Engineer: The target is a DUF4878 domain-containing protein from Chitinophagaceae: MRTLFIVLLMSTIIATGCNSSPKDPQSDPKALAEAIFAAAKSGNYSTLPALIAADADGDSKMIAQAASDQNIQTEFKKHFEKGKVSGEPVVNGDAASVNILFGPDGTKEETFEMVKKDGKWYLHSF

The starting nanobody, numbered sequentially along its chain, is: EVQLVESGGRLVRTGGSLRLSCAASGRDVEKYVLGWFRQAPGKEREVVAAITPQLLTAWHADFVKGRFTISRDNAKNTVYLQMNSLKPEDTAVYYCAAKRQDSRDPNAPIYWGQGTQVTVSS

Computed backbone of the complex, before any changes:
């Protein structure tokens, strides 16, 4: 109960956007990571909820909330606008890991963990 | 296993301020959501605030909005609760809590501290 409560408080949005079109950023892990960074650079936050797994961790779910919350938009842009993929994705079945650099100065090392569901990649955790 | 040790609870006057600290230690503790809960006598334990490990995104319960601020120092693995404008209703044992953010298991454990008593006198 208390565990679910902490996680549930961070989970307010289910991503249901249109993500079946050609050149879908959810077609491969690198494209997904790059789409997240591109949204931070361009300010096109409305695309983010569709990219995030429904069972994603708290930080990943906060990315989805940038579509509807200006304070979260500010934090998202700050951490991701200088972001880039570092190296090649590692894919194992329906799971993938993408090494990234991000953060306000673009130097923080981290790994996006992604899951594939129904043929589409989603951010799960970092 | 994660261990959590709270400190800073004490008696303060109504309108006063207090800062609670919680030192977290253990494997991969930097991957955990950290939070504060409280339990007043005769009441159920309730969430006060939580903060994510990577983006440091904070959530605060409505009953403390504008008065309490959670913050986190990942270099020290420590979470804080700054409590301002304290009211007698804030009297409670305050607990630090941690849950691994990247767990896909809904039954993954919450780790709890021992609690620290905050008493707000009128």
């Amino acid at each position: 109960m208390r565990t679910l409560f902490i996680v549930l408080l961070m989970s307010t949005i289910i991503a249901t956007g249109c993500n079946s079109s050609p050149k879908d950023p959810q077609s491969d892990p690198k494209a997904l990571a790059e789409a997240i960074f591109a949204a931070a650079k361009s300010g096109n936050y409305s695309t983010l909820p569709a990219l995030i797994a429904a069972d994603a961790d708290g930080d990943s779910k906060m990315i989805a909330q940038a579509a509807s919350d200006q304070n979260i938009q500010t934090e998202f842009k700050k951490h991701f606008e200088k972001g880039k993929v570092s190296g090649e994705p590692v894919v194992n079945g329906d799971a993938a890991s993408v090494n990234i650099l991000f953060g306000p100065d673009g130097t923080k090392e981290e790994t996006f963990e992604m899951v594939k569901k129904d043929g589409k990649w989603y951010l799960h955790s970092f | 296993e994660v261990q959590l040790v709270e400190s800073g609870g004490r008696l303060v006057r109504t309108g006063g301020s207090l800062r609670l600290s919680c030192a977290a230690s253990g494997r991969d503790v930097e991957k955990y959501v950290l939070g504060w809960f409280r339990q007043a006598p005769g009441k159920e334990r309730e969430v006060v605030a939580a903060i994510t490990p990577q983006l440091l995104t904070a959530w605060h319960a409505d009953f403390v909005k504008g008065r309490f601020t959670i913050s986190r120092d990942n270099a020290k693995n420590t979470v804080y609760l700054q409590m301002n404008s304290l009211k007698p209703e804030d009297t409670a044992v305050y607990y630090c809590a941690a849950k691994r953010q990247d767990s896909r298991d809904p039954n993954a454990p919450i780790y709890w501290g021992q609690g620290t008593q905050v008493t707000v006198s009128s």

Analyst: Every structure and effect here comes from comparing computer predictions of the complex, not from measurement.

Engineer: The first round is Trp59→Pro, in the binder's CDR2. What happens?

Analyst: Predicted binding is weaker. Trp59 only grazes the target's Leu9, yet with proline the nanobody has no reliable placement. So small a contact hardly explains that. Proline restricts the backbone and lacks an amide hydrogen, so it may distort the binder itself. Trp59 stays.

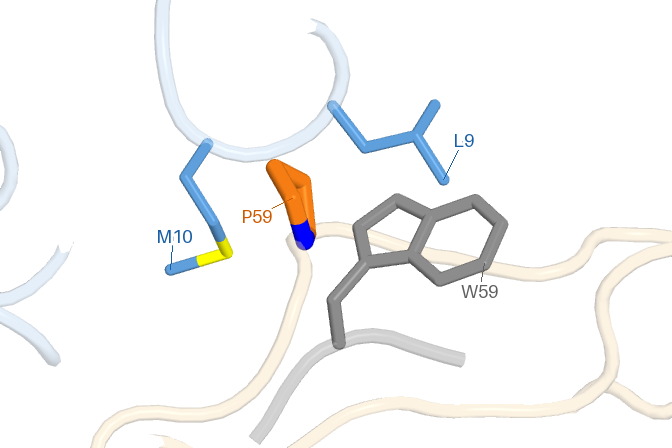
Trp59→Pro near the target's Leu9 and Met10, with the variant laid onto the earlier pose, the old side chain in gray, the new one in orange and target residues in blue. Each close-up shows one of several predicted models, with close polar atoms joined by dashes; the text counts only contacts that most of the models share.

Engineer: What about Leu55→Tyr, also in CDR2?

Analyst: It scores below the starting design. Leu55 makes a backbone hydrogen bond to the target's Asp59 and nestles against that residue, His79, Phe80 and Phe126. With tyrosine, the pose becomes uncertain. This largely aromatic patch probably suits leucine better than a longer, rigid ring with a polar tip, so leucine is kept.

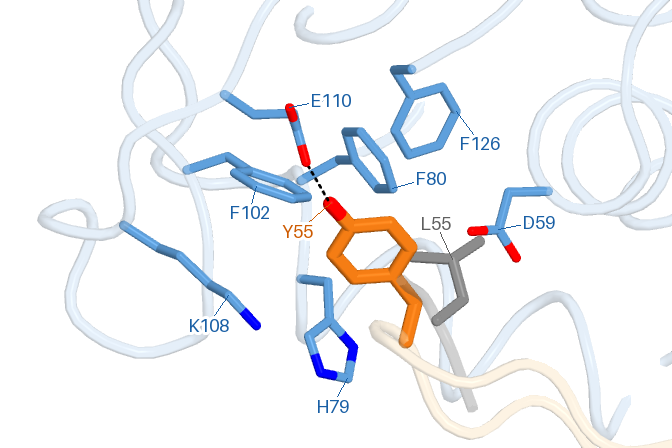
Leu55→Tyr among target residues including Asp59, His79, Phe80 and Phe126.

Engineer: And Thr52→Leu, in the same loop?

Analyst: That is predicted to strengthen binding. Thr52 rests against the target's Gly58 and hydrogen-bonds to Asp59. Leucine gives up the bond but touches both residues. The pose shifts, bringing the binder's Leu55 against the target's Met62 and easing the binder's Gln101 off Gly58. The added nonpolar contact may outweigh the lost bond in this setting. This becomes the best design so far.

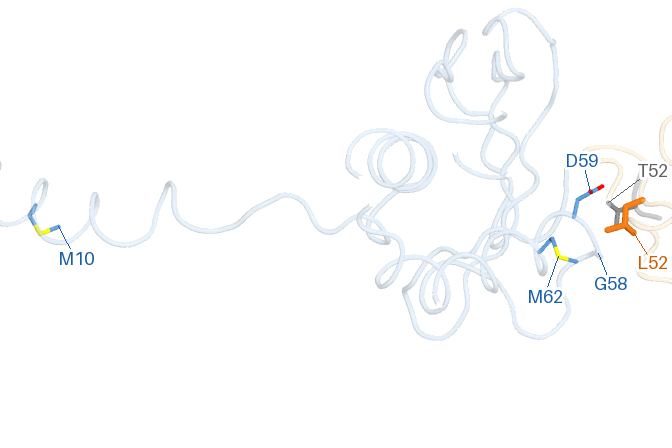
Thr52→Leu beside the target's Gly58, Asp59 and Met62.

Engineer: On top of that comes Thr57→Ile, again in CDR2. How does it fare?

Analyst: It brings a predicted gain and is carried forward. Threonine reaches only the target's Met62, while isoleucine also lies against Ile72 and Glu75, all in helices. The binder's Leu55 loses its contact with Met62, but the larger, more hydrophobic side chain at position 57 appears to cover this surface better.

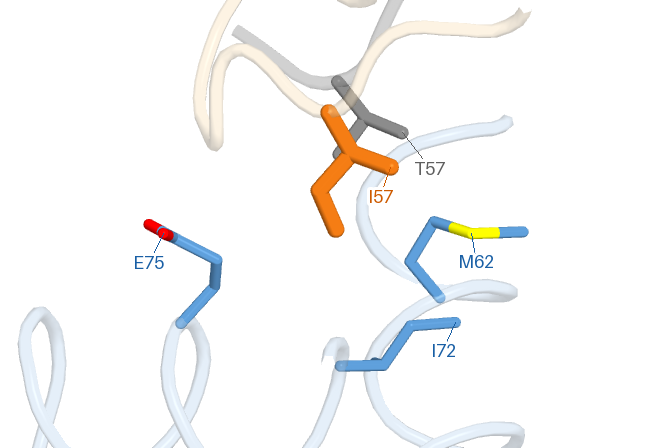
Thr57→Ile with the target's Met62, Ile72 and Glu75.

Engineer: The next round combines Leu52→Thr and Gln54→Lys in CDR2 with Ser103→Ile in CDR3. What is the result?

Analyst: Together they score above the best design so far, and all three are kept. Thr52 regains its hydrogen bond to the target's Asp59 and, like the leucine, touches Met62. Gln54 hydrogen-bonds to the target's Lys108 and Glu110, whereas lysine forms a salt bridge with Glu110 and a hydrogen bond to the backbone of Phe126. Position 103 has no lasting target contact in either form.

The pose also moves. The binder's Pro53 meets Asp59, and its Arg100 forms a backbone-to-backbone hydrogen bond with the target's Gly58. Meanwhile, the binder's Lys31 loses a salt bridge with Glu110, and its Gln101 loosens from the target's Asp57 and Gly58. This round alone cannot divide the credit among the replacements.

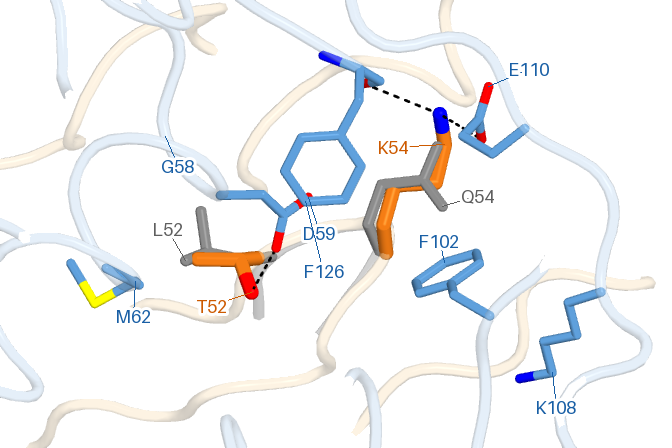
Gln54→Lys and Leu52→Thr with target residues including Asp59, Met62, Glu110 and Phe126.

Engineer: What does Arg104→Lys do in CDR3?

Analyst: Predicted binding is much weaker, although the charge is unchanged. Arg104 only brushes the target's Met62 and Gln65, while lysine lies against His124 in an altered pose. The binder's Gln101 gains contacts with the target's Asp57 and Asp59, but Thr52 leaves Met62, Pro53 leaves Asp59, and Arg100 loses its backbone bond to Gly58. Arginine may therefore matter by supporting the overall arrangement, and it stays.

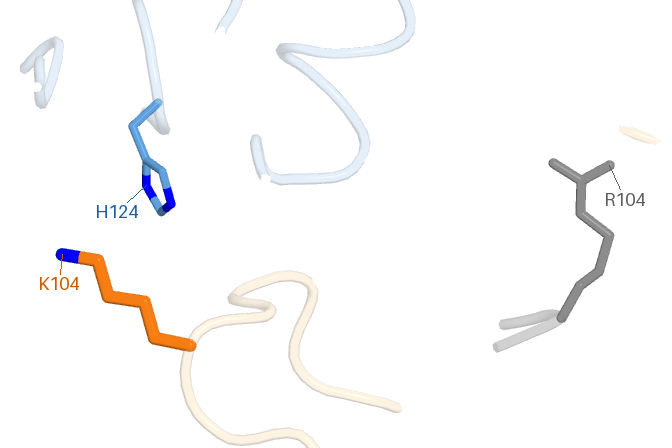
Arg104→Lys near the target's His124, with the old binder laid onto the new pose.

Engineer: Back in CDR2, how does Lys54→Asn compare?

Analyst: It is a predicted loss. Asparagine keeps the contacts with the target's Asp59 and still leans on Phe126, and it hydrogen-bonds to Lys108 as the pose shifts. However, the salt bridge to Glu110 and the bond to Phe126's backbone are gone. A short, neutral side chain seems a poor substitute for lysine's reach and charge, so Lys54 remains.

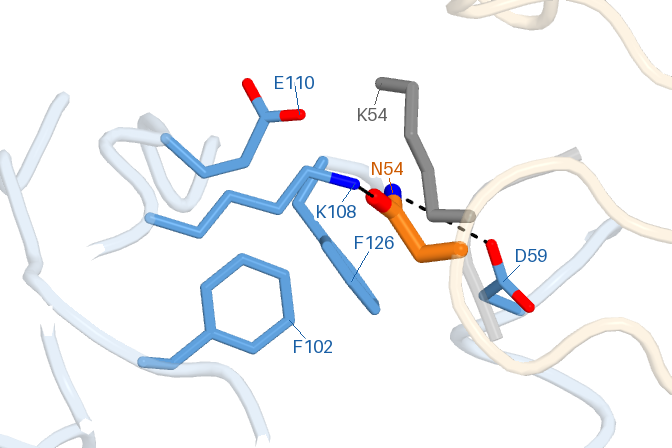
Lys54→Asn with the target's Asp59, Lys108, Glu110 and Phe126.

Engineer: Suppose three CDR2 neighbors change together: Pro53→Thr, Lys54→Asp and Leu56→Ile.

Analyst: That is predicted to weaken binding greatly, and none is kept. Beforehand, Pro53 sits against the target's Asp59, Leu56 just reaches it, and Lys54 pairs with the target's Glu110. Afterward, no dependable pose emerges. Aspartate would put a negative charge near two acidic target residues, a plausible cause, but its effect cannot be separated from the other replacements.

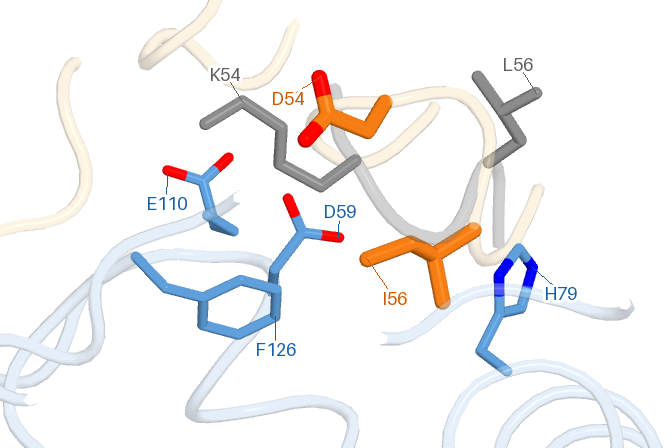
Lys54→Asp and Leu56→Ile near the target's Asp59, His79, Glu110 and Phe126, with the variant laid onto the earlier pose.

Engineer: What about Asp102→Phe in CDR3?

Analyst: It scores far below the best design so far, so Asp102 stays. Aspartate skims the target's Gly58, Met62 and Gln65, and phenylalanine makes only glancing contact with Asp57, Gly58 and Lys61. The binder's Thr52 gains a contact with Gly58, but Arg100 loses its backbone bond there. The ring finds no snug hydrophobic site and may unsettle the loop.

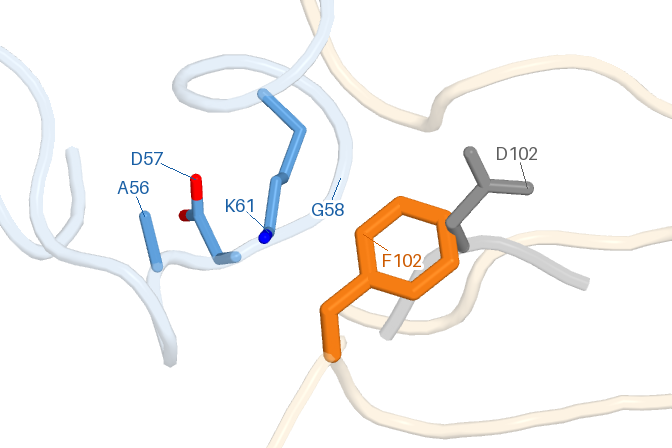
Asp102→Phe near the target's Ala56, Asp57, Gly58 and Lys61, with the old binder laid onto the new pose.

Engineer: And Lys54→Gln, which restores the starting residue?

Analyst: Predicted binding is weaker, and lysine is retained. In a shifted pose, glutamine hydrogen-bonds to the target's Lys108 and Glu110 but lacks the salt bridge and the bond to Phe126's backbone. This isolates one part of the fifth round. Lysine scores above both neutral amides, which suggests that this site rewards a positive charge.

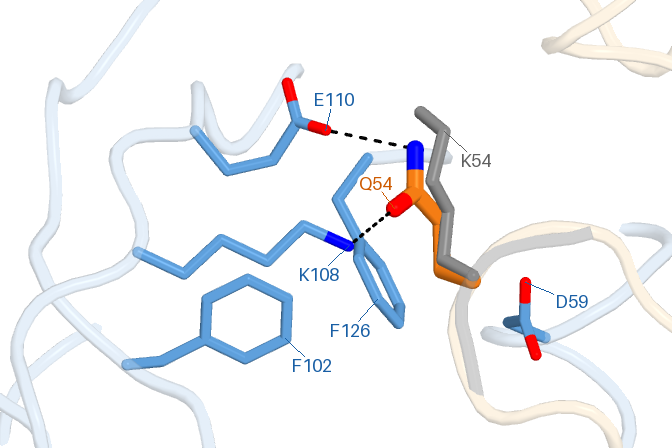
Lys54→Gln with the target's Asp59, Lys108, Glu110 and Phe126.

Engineer: Next are Pro53→Asn and Leu55→Val in CDR2, with Gln101→His in CDR3. How do they do?

Analyst: They bring a large predicted loss and are dropped. Pro53 originally meets the target's Asp59, Leu55 sits in the aromatic patch, and Gln101 lightly touches the target from Asp55 to Gly58. The variant cannot be placed with confidence. Valine may be too short for the patch, and removing proline may loosen the loop, but neither is tested alone.

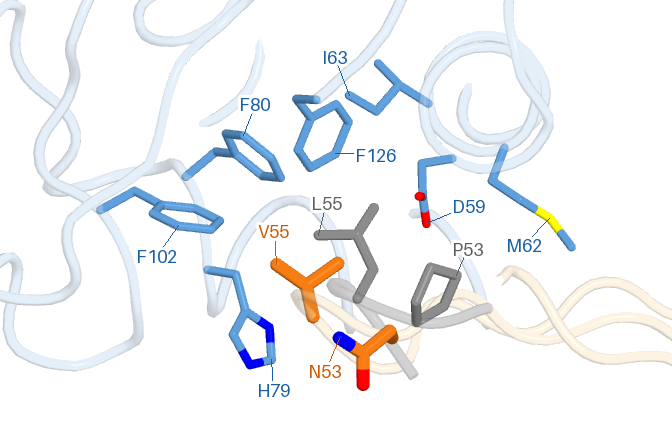
Leu55→Val and Pro53→Asn with target residues including Asp59, His79, Phe80 and Phe126.

Engineer: What follows from Leu55→Gln, Ile57→Met and Arg104→Gln?

Analyst: The combination is predicted to diminish binding sharply and is not kept. It puts a polar group where Leu55 meets the aromatic patch, a more flexible chain where Ile57 covers the target's Met62, Ile72 and Glu75, and a neutral residue where Arg104 grazes the surface. Any of these could contribute, and the pose is too uncertain to show new contacts.

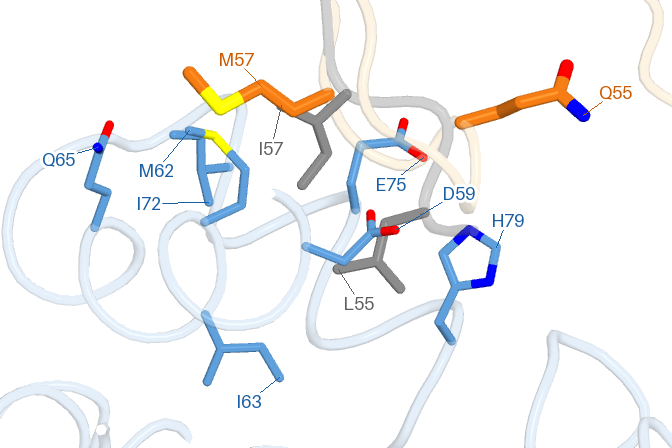
Leu55→Gln and Ile57→Met near the target's Met62, Ile72, Glu75 and His79, with the variant laid onto the earlier pose.

Engineer: How about Pro53→Glu on its own?

Analyst: Predicted binding is far weaker. Glutamate touches the target's Asp59 as proline does, but it brings a negative charge close to both Asp57 and Asp59. The binder's Lys54 trades close packing against Asp59 for Glu110, and its Gln101 picks up contacts with the target's Asp55. Charge repulsion is a likely cause, perhaps along with the loss of proline's rigidity. Pro53 stays.

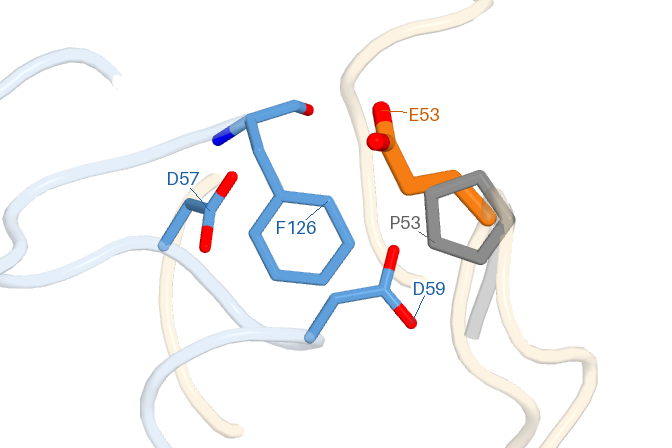
Pro53→Glu with the target's Asp57, Asp59 and Phe126.

Engineer: Another round combines Pro53→Leu, Leu55→Phe and Gln101→His. Where does it land?

Analyst: It scores far below the best design so far, which stands. No trustworthy pose shows what replaces Pro53's contact with the target's Asp59 or Leu55's fit in the aromatic patch. Phenylalanine may fit poorly, as tyrosine seems to, though the other two replacements could also be responsible.

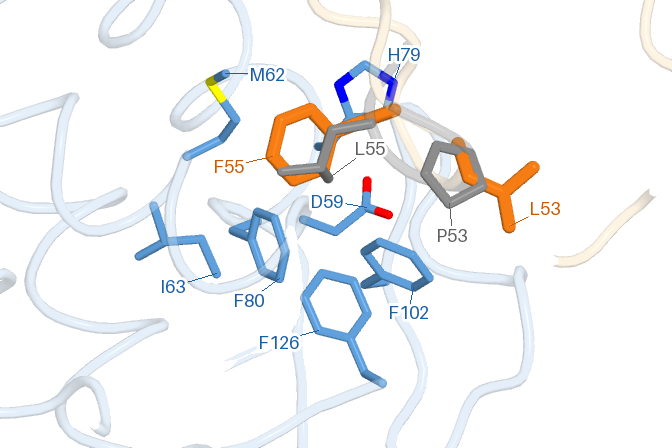
Leu55→Phe and Pro53→Leu with target residues including Asp59, His79, Phe80 and Phe126.

Engineer: And Pro53→His, Leu55→Asn and Leu56→Lys?

Analyst: The predicted loss is large, so none carries forward. All three original residues touch the target's Asp59, Leu56 only faintly, while the variant has no well-defined position on the target. Polar asparagine seems ill-suited to the target's Phe80 and Phe126, but its share of the loss is unknown.

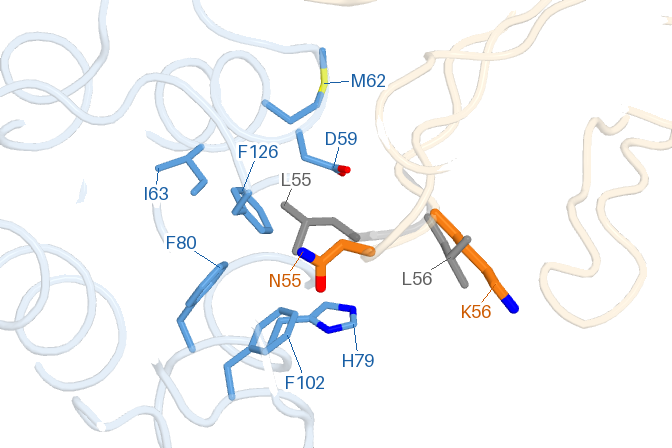
Leu55→Asn and Leu56→Lys near the target's Asp59, His79, Phe80 and Phe126, with the variant laid onto the earlier pose.

Engineer: What does Thr52→Leu do in the present design?

Analyst: Here it is predicted to weaken binding greatly, so threonine stays. Leucine lies against the target's Gly58, Asp59 and Met62, but threonine's hydrogen bond to Asp59 disappears, as does the backbone bond from the binder's Arg100 to Gly58. The same replacement gives a predicted gain in the third round, where there is no such Arg100 bond to lose. That difference may explain the reversal.

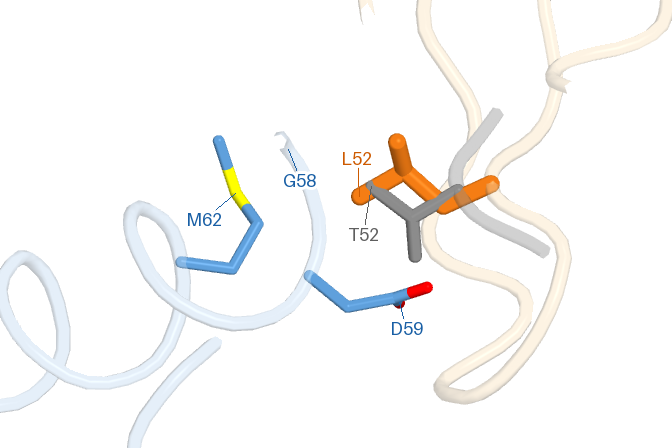
Thr52→Leu with the target's Gly58, Asp59 and Met62.

Engineer: Which design ranks highest overall?

Analyst: The one from the fifth round, which differs from the start by Gln54→Lys, Thr57→Ile and Ser103→Ile. Its predicted binding is much stronger than the starting design's, and its interface is modelled with confidence.

Its sequence is: EVQLVESGGRLVRTGGSLRLSCAASGRDVEKYVLGWFRQAPGKEREVVAAITPKLLIAWHADFVKGRFTISRDNAKNTVYLQMNSLKPEDTAVYYCAAKRQDIRDPNAPIYWGQGTQVTVSS

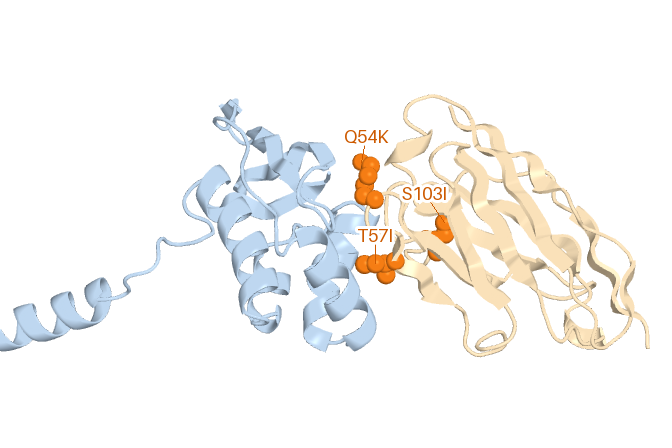
The whole final complex, with the target in pale blue, the binder in pale orange and the side chains that differ from the start as orange spheres.

Engineer: So what does this target want from a binder?

Analyst: The predictions favor an interface carried by CDR2 and centered on the target's Asp59. In the final pose, that means a small hydrogen-bonding threonine at binder position 52, proline at 53, and a long, positive lysine at 54 to pair with the target's Glu110. They also favor aliphatic side chains at 55 and 57: leucine against the target's His79, Phe80 and Phe126, and isoleucine across Met62, Ile72 and Glu75.

In CDR3, they favor preserving the backbone bond from Arg100 to the target's Gly58, which disappears in three single replacements that each bring a large predicted loss. The binder's Asp102 and Arg104 are worth keeping despite their faint contacts, while Ile103's own contribution is unknown.

The predictions argue against a negative charge near the target's Asp57 and Asp59, a neutral amide at binder position 54, tyrosine at 55 and proline in place of the binder's Trp59. Valine, phenylalanine and the polar amides at 55 also look unfavorable, though they appear only alongside other replacements.